User: The target is a bacterial phage head-tail adapter protein.

Target sequence: MLAISQNYKRPKTGGAELRTPVFFYAYVPNNGPFPGESQEKILHKAMAEVYNPSMKDWELLNTKNTKRAVTINIRDPLNEYQPSNKHIVELQDFHFLDEKEKFIRWNIIDVQPNPKDSRFIKIILGVTS

Starting minibinder sequence: SLTERRKRELRRLIREAKRVFREYKKVARPKMVEVVRRMIDFLEEFALPNFRKMSSEEQEEVLEYARRVLARMRKKIAQ

Structure prediction before any mutation:
């Protein structure tokens, strides 16, 4: 519960509060010979700096009726992976569980170069519904 | 080298986490068991094979992450 309330406050000096594994997924149909449930395909894994969205980023998030949000910073995947708003994201730390103790499934809201270090990208994550 | 010492420590932490996980499964809720299993899988299947490619800071963060996972399991078992 405490971690949820922290998502609505400005980060302290330095920005990042946690570093944690991040997994990027796509929902894909099963291509096997049997009809079945769709599968989640892992597209990319990284270690992320995690911090609260800036005031500017909250302006964007508010226009999308976002209930919860975090910003992550990861090393630019370059040709290995291109983040898309169709992809689902999980942050694999105890701080990022929902009320049912499952990893929160984040939507990608925006992807930007990190202005402080071009080797990294900033990704704004949110849950809208 | 420092990287090799850290990698050996990561292997040790993963081995210990797997051992402790066997006891953790007996006391933790099924949803939390799945959460922790995926955390351990990350360490063994992604972090360990890619360890030398990580920066010094990333290496230390991985070790600290492994220690946090282990500590959380031990705390639950002790309850």
């Amino acid at each position: 519960m405490l971690a949820i309330s922290q998502n609505y406050k400005r980060p302290k000096t330095g920005g990042a509060e946690l570093r944690t594994p991040v997994f990027f997924y796509a929902y894909v149909p099963n291509n096997g010979p049997f009809p079945g449930e769709s599968q989640e395909k892992i597209l990319h894994k990284a270690m992320a700096e995690v911090y609260n969205p800036s005031m500017k980023d909250w302006e964007l998030l508010n226009t999308k009726n976002t209930k919860r949000a975090v910003t992550i910073n990861i090393r630019d995947p370059l040709n290995e992976y291109q983040p898309s708003n169709k992809h689902i994201v999980e942050l694999q730390d105890f701080h990022f569980l929902d009320e049912k103790e499952k990893f929160i499934r984040w939507n990608i809201i925006d992807v930007q170069p990190n202005p402080k270090d071009s080797r990294f990208i900033k990704i704004i994550l949110g849950v809208t519904s | 080298s420092l990287t090799e010492r850290r990698k050996r420590e990561l292997r040790r932490l993963i081995r210990e986490a797997k051992r402790v996980f066997r006891e953790y499964k007996k006391v933790a809720r099924p949803k939390m068991v799945e959460v922790v299993r995926r955390m351990i899988d990350f360490l063994e299947e992604f972090a360990l094979p890619n360890f030398r490619k990580m920066s010094s800071e990333e290496q230390e963060e991985v070790l600290e992450y492994a220690r946090r996972v282990l500590a959380r399991m031990r705390k639950k078992i002790a309850q």

Model: All structures and binding outcomes here are computed predictions, not experimental measurements.

User: Rate the binder mutation F42Y as positive, negative, or null for predicted affinity.

Model: Strongly negative, most likely. In the starting design, our reference, F42 on the binder's second helix rests against the target's P21, F23 and M47. With tyrosine there, the mutant cannot be placed reliably on the target. The added hydroxyl may be hard to bury in this nonpolar patch, where it would need room and a hydrogen-bond partner.

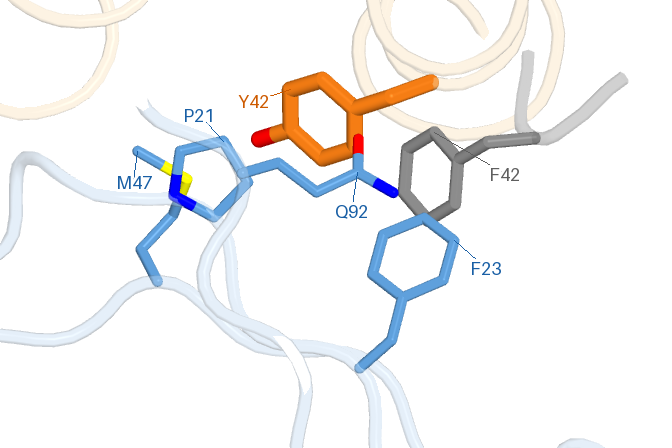
Binder mutation F42Y, with the old side chain gray, the new one orange, and target residues P21, F23, M47 and Q92 blue. Only one of the repeated predictions is pictured each time, with dashes for its possible hydrogen bonds; the description keeps to bonds found in a majority of the models.

User: Claim: the R72H mutant and the reference are predicted to bind about equally. True or false?

Model: False; the mutant is predicted to bind better. Arginine and histidine at this third-helix position both lie against target F94, and binder V35 now reaches F94 too. A compact, mostly neutral ring may suit that aromatic neighbour better than a long, charged chain. R72H joins the reference.

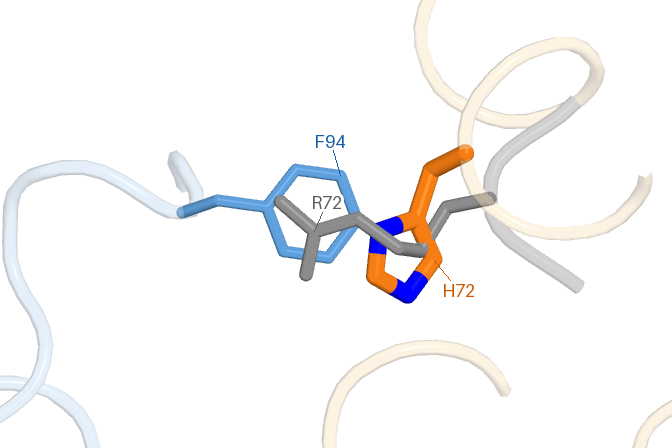
Binder mutation R72H beside target F94.

User: What happens to binding in the M39Q mutant?

Model: It is predicted to fall sharply. M39, on the binder's second helix, nestles against target D93, F94 and F103, while the mutant has no dependable bound arrangement. Glutamine is similar in length, so its polar amide is the likely problem beside two aromatic rings. M39 stays.

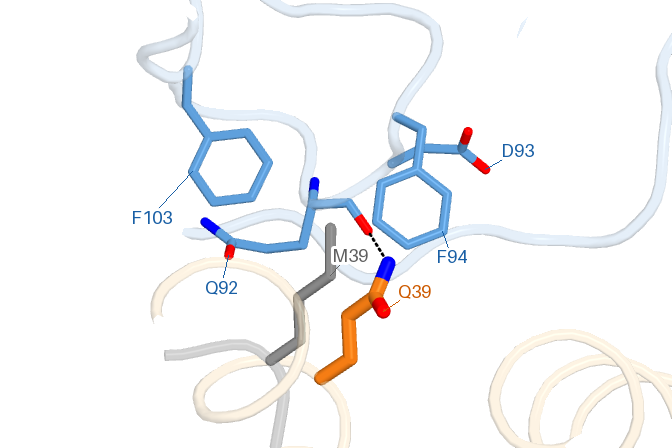
Binder mutation M39Q with target Q92, D93, F94 and F103.

User: Does F42Y, now on top of R72H, make this a weaker binder?

Model: Yes, far weaker in the prediction. The reference still sets F42 against target P21, F23 and M47, and the tyrosine mutant again yields no trustworthy complex. R72H apparently does nothing to make the hydroxyl tolerable, so F42 stays.

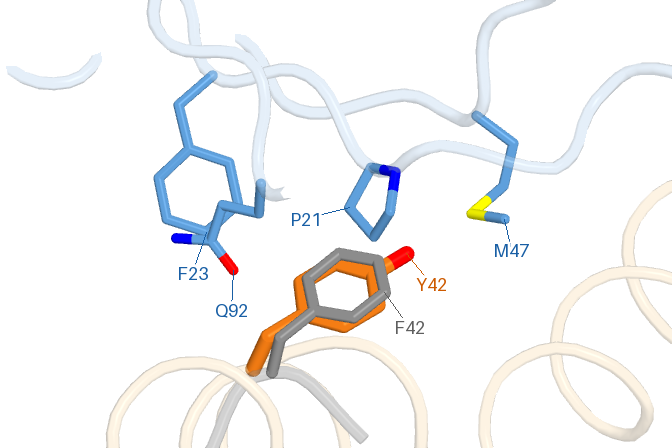
Binder mutation F42Y with target P21, F23, M47 and Q92.

User: Consider S55L. Does it raise, lower, or preserve binding?

Model: It raises predicted binding by a large margin. S55, in the loop before the binder's third helix, only grazes target R75. Leucine settles against that arginine, and binder E58 gains contact with target L18. Arginine has a hydrocarbon stretch below its charged tip, which leucine can plausibly cover better than a small, polar serine. The reference is now S55L+R72H.

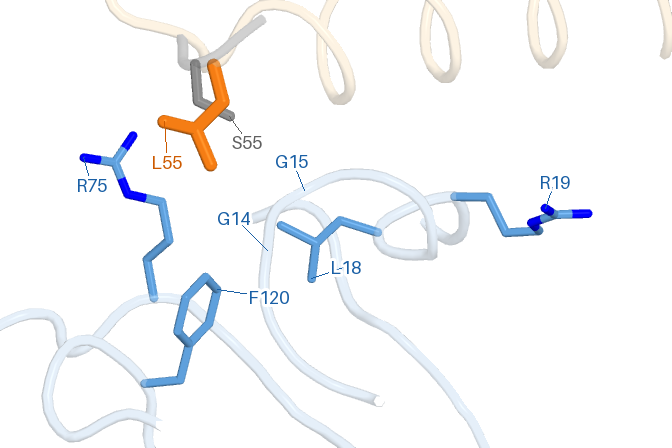
Binder mutation S55L with nearby target residues, including L18, R19, R75 and F120.

User: Is the M54Y mutant predicted to improve on the reference?

Model: No, they are roughly equal. M54, in the same binder loop, hardly reaches target R75, whereas tyrosine leans on target M47. The new contact brings no evident benefit, and the reference keeps M54.

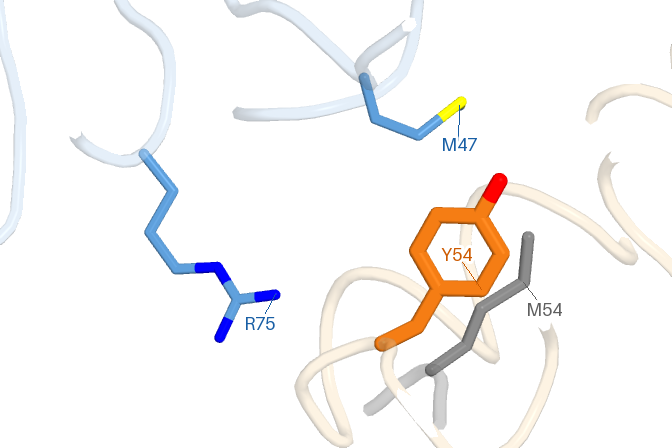
Binder mutation M54Y with target M47 and R75.

User: Rate E64D as positive, negative, or null for predicted affinity.

Model: Null, most likely. Neither glutamate nor the shorter aspartate makes a lasting target contact from this spot on the third helix, and the negative charge is preserved. The reference is unchanged.

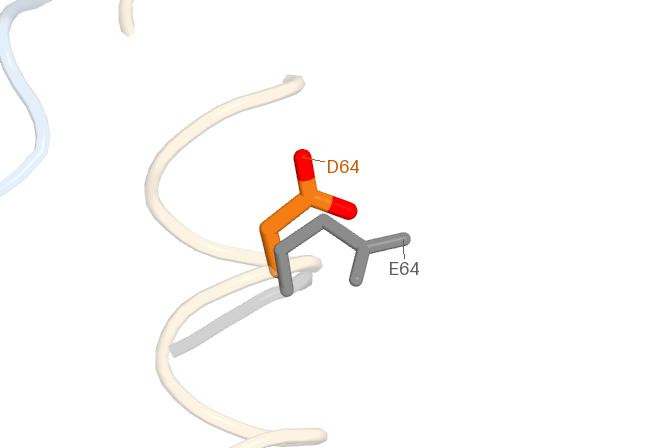
Binder mutation E64D, with no target residue close enough to be drawn.

User: Claim: the R29H mutant and the reference bind about equally. True or false?

Model: False; the mutant is expected to bind worse. R29, in the loop before the binder's second helix, forms a salt bridge with target E101, which histidine only brushes. Binder E58 and E61 also lose their packing against target L18. Histidine is probably too short and too seldom charged to replace arginine here, so R29 stays.

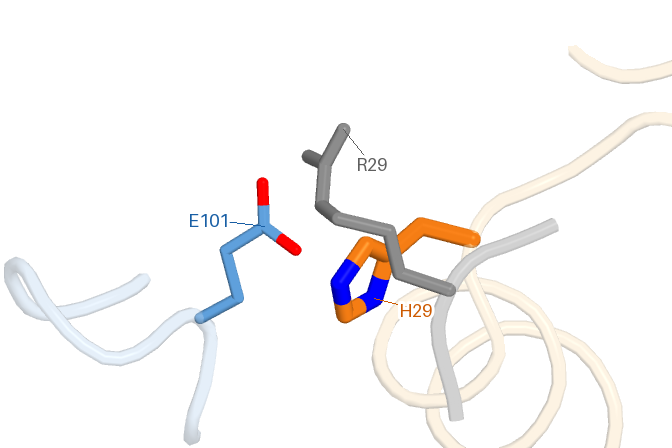
Binder mutation R29H beside target E101.

User: What happens to binding in the F42V mutant?

Model: Predicted binding drops steeply. Valine still meets target P21 and F23 and adds Q92, but gives up M47. Binder F46 picks up that methionine, while binder E58 and E61 lose their packing against target L18. Valine probably underfills the space the ring occupies. Together with F42Y, this suggests a site selective for both size and nonpolar character, and F42 remains.

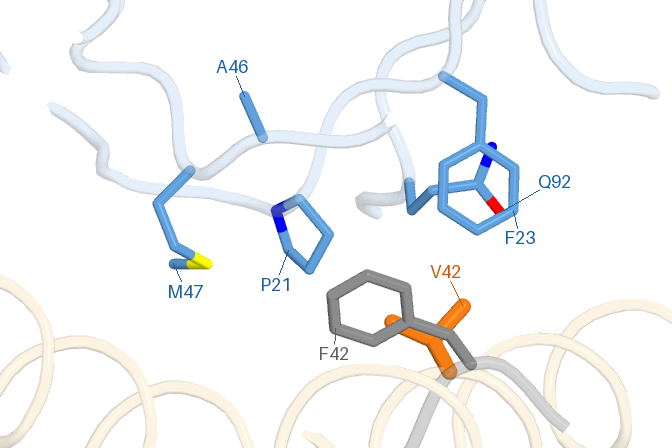
Binder mutation F42V with target P21, F23, A46, M47 and Q92.

User: Does M32D make this a weaker binder?

Model: Yes, it is predicted to be much weaker. From the binder's second helix, M32 lies across target F94, L97 and E101, but aspartate holds no stable contact with the target. The likely cost is lost hydrophobic packing, perhaps compounded by a negative charge near target E101. The reference keeps M32.

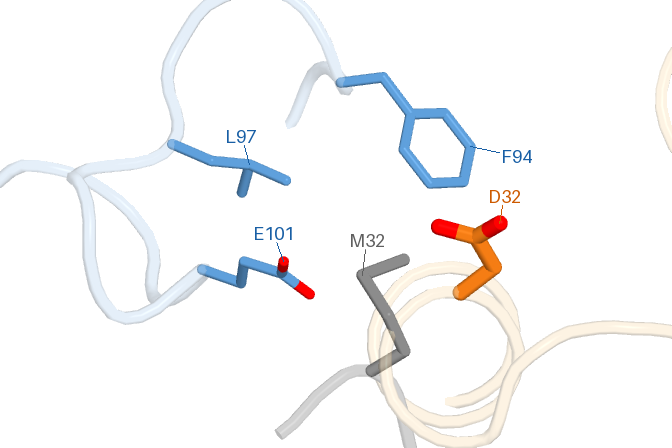
Binder mutation M32D with target F94, L97 and E101.

User: Consider M54W. Does it raise, lower, or preserve binding?

Model: It lowers predicted binding. Like tyrosine, tryptophan trades a glancing touch on target R75 for packing against target M47, so the contacts do not explain why only tryptophan does worse. Its larger ring system may be harder for the loop to accommodate. M54 stays.

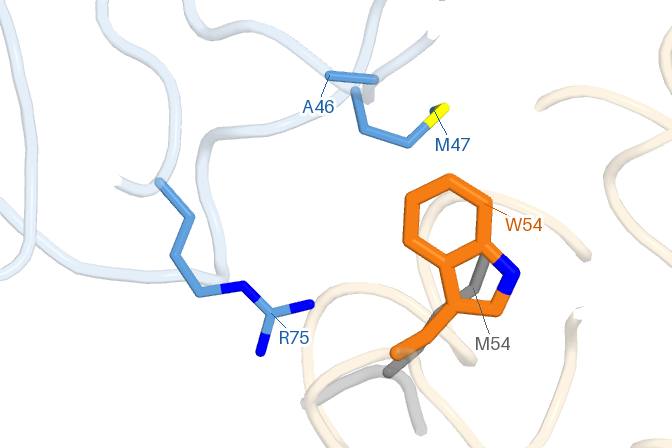
Binder mutation M54W with target A46, M47 and R75.

User: Is the E58M mutant predicted to improve on the reference?

Model: No, it is a large predicted step backward. E58, on the binder's third helix, rests on target L18 and forms a salt bridge with target R75. Methionine keeps the L18 contact and adds target M47, but cannot pair with a charge. The salt bridge seems worth more than the extra nonpolar contact, and E58 is retained.

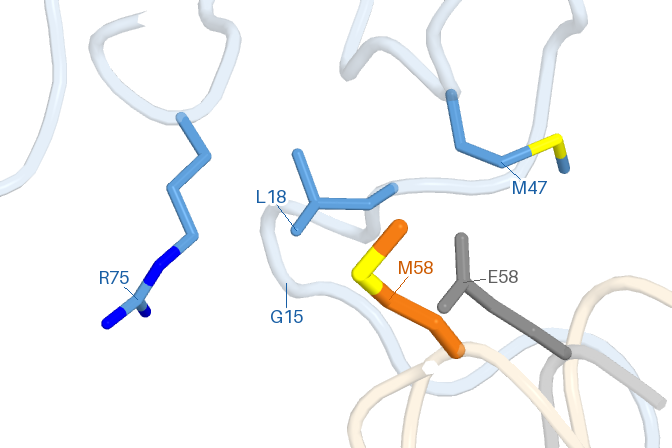
Binder mutation E58M with target G15, L18, M47 and R75.

User: Rate E58G+Y65S as positive, negative, or null for predicted affinity.

Model: Strongly negative, most likely, and no reliable binding position emerges. Glycine removes the side chain that engages target L18 and R75. Farther along the third helix, serine replaces a tyrosine that covers target P21 and hydrogen-bonds to the backbone of target Q92. Either loss could matter, and their effects cannot be separated here. Neither mutation is kept.

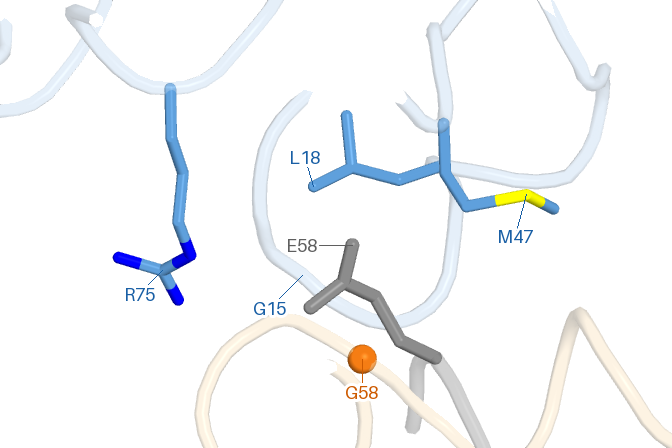
Binder mutation E58G with target G15, L18, M47 and R75.

User: Claim: the E61R mutant and the reference bind about equally. True or false?

Model: True, about equally as modelled. E61, on the binder's third helix, contacts target L18 and R19 and forms a salt bridge with the latter. Arginine touches both, plus target A16, but brings a positive charge close to R19. Meanwhile, binder E64 takes over the bridge to R19, which may offset the charge reversal. The reference is unchanged.

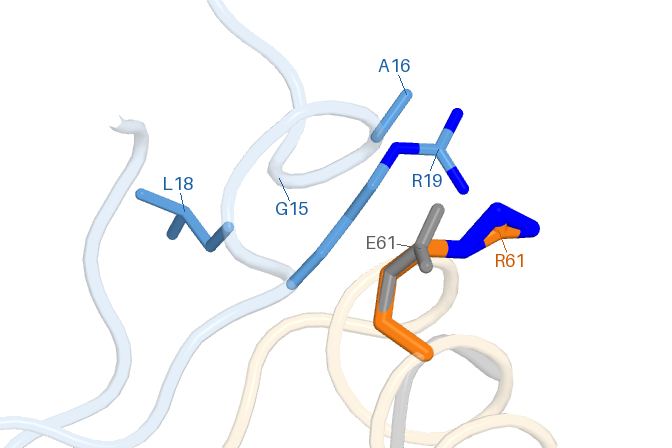
Binder mutation E61R with target G15, A16, L18 and R19.

User: What happens to binding in the E61G+E64D mutant?

Model: It is predicted to go up. Glycine gives up E61's salt bridge and only skims target A16, L18, R19 and M47. Binder position 64, previously without a steady partner, now rests its aspartate against target R19 and pairs with its charge. Elsewhere, binder E57 gains a salt bridge to target R119, binder E58 shifts its packing from target L18 to R75, and binder Y65 adds packing against target Q92.

Removing the side chain at 61 may let the helix settle differently against the target. E64D alone makes little difference, but without E61G alone, the gain can only be assigned to the pair. Both join the reference.

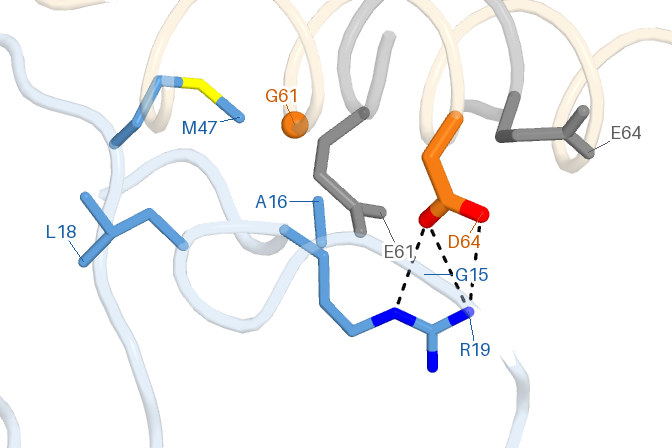
Binder mutations E61G+E64D with target G15, A16, L18, R19 and M47.

User: Does R67K make this a weaker binder?

Model: No, predicted binding is essentially unchanged. Neither arginine nor lysine engages the target consistently from this third-helix position, and both are positively charged. The reference keeps R67.

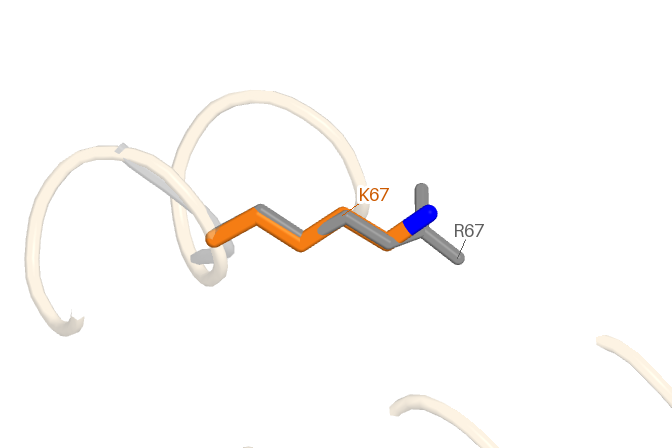
Binder mutation R67K, with no target residue near enough to be drawn.

User: Which design ranks highest overall?

Model: The S55L+E61G+E64D+R72H mutant, which is predicted to bind far better than the starting design and has a confidently modelled interface.

Its sequence: SLTERRKRELRRLIREAKRVFREYKKVARPKMVEVVRRMIDFLEEFALPNFRKMLSEEQEGVLDYARRVLAHMRKKIAQ

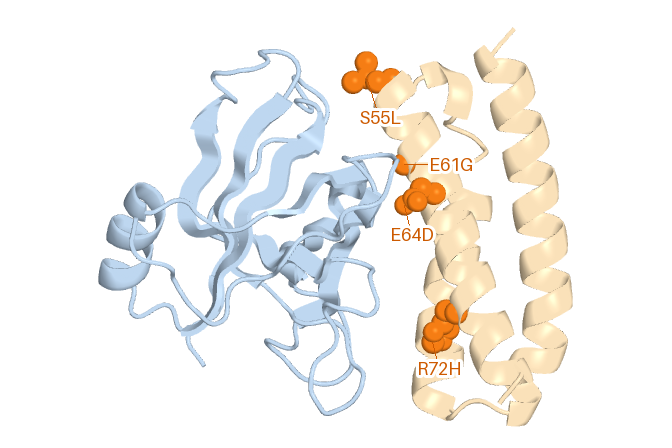
The whole final complex, with the target pale blue, the binder pale orange, and side chains that differ from the start as orange spheres.

User: What does this target want from a binder?

Model: The predictions favor a nonpolar face on the binder's second helix, covering two target patches. Binder M32, V35, V36 and M39 cover the one formed by F94, L97 and F103, with binder H72 preferred over arginine beside F94. Binder F42 fits the other, formed by P21, F23 and M47. In the following loop, leucine at 55 is much preferred to serine and ends up against target R75 and F120.

Around that core, they favor complementary charges, especially binder R29 with target E101 and binder E58 with target R75. Target R19 can take an acidic partner from binder position 61 or 64, and G61 with D64 ranks highest. Binder R38 pairs with target E90, binder R68 with target D93, and binder Y65 hydrogen-bonds to the backbone of target Q92, though no mutant isolates their contributions.

The predictions argue against polar or charged replacements like M39Q and M32D, a hydroxyl or a much smaller side chain at 42, tryptophan at 54, and giving up the salt bridges at 29 and 58. Conservative swaps with no steady target contact change little on their own, and an added contact does not necessarily improve predicted binding.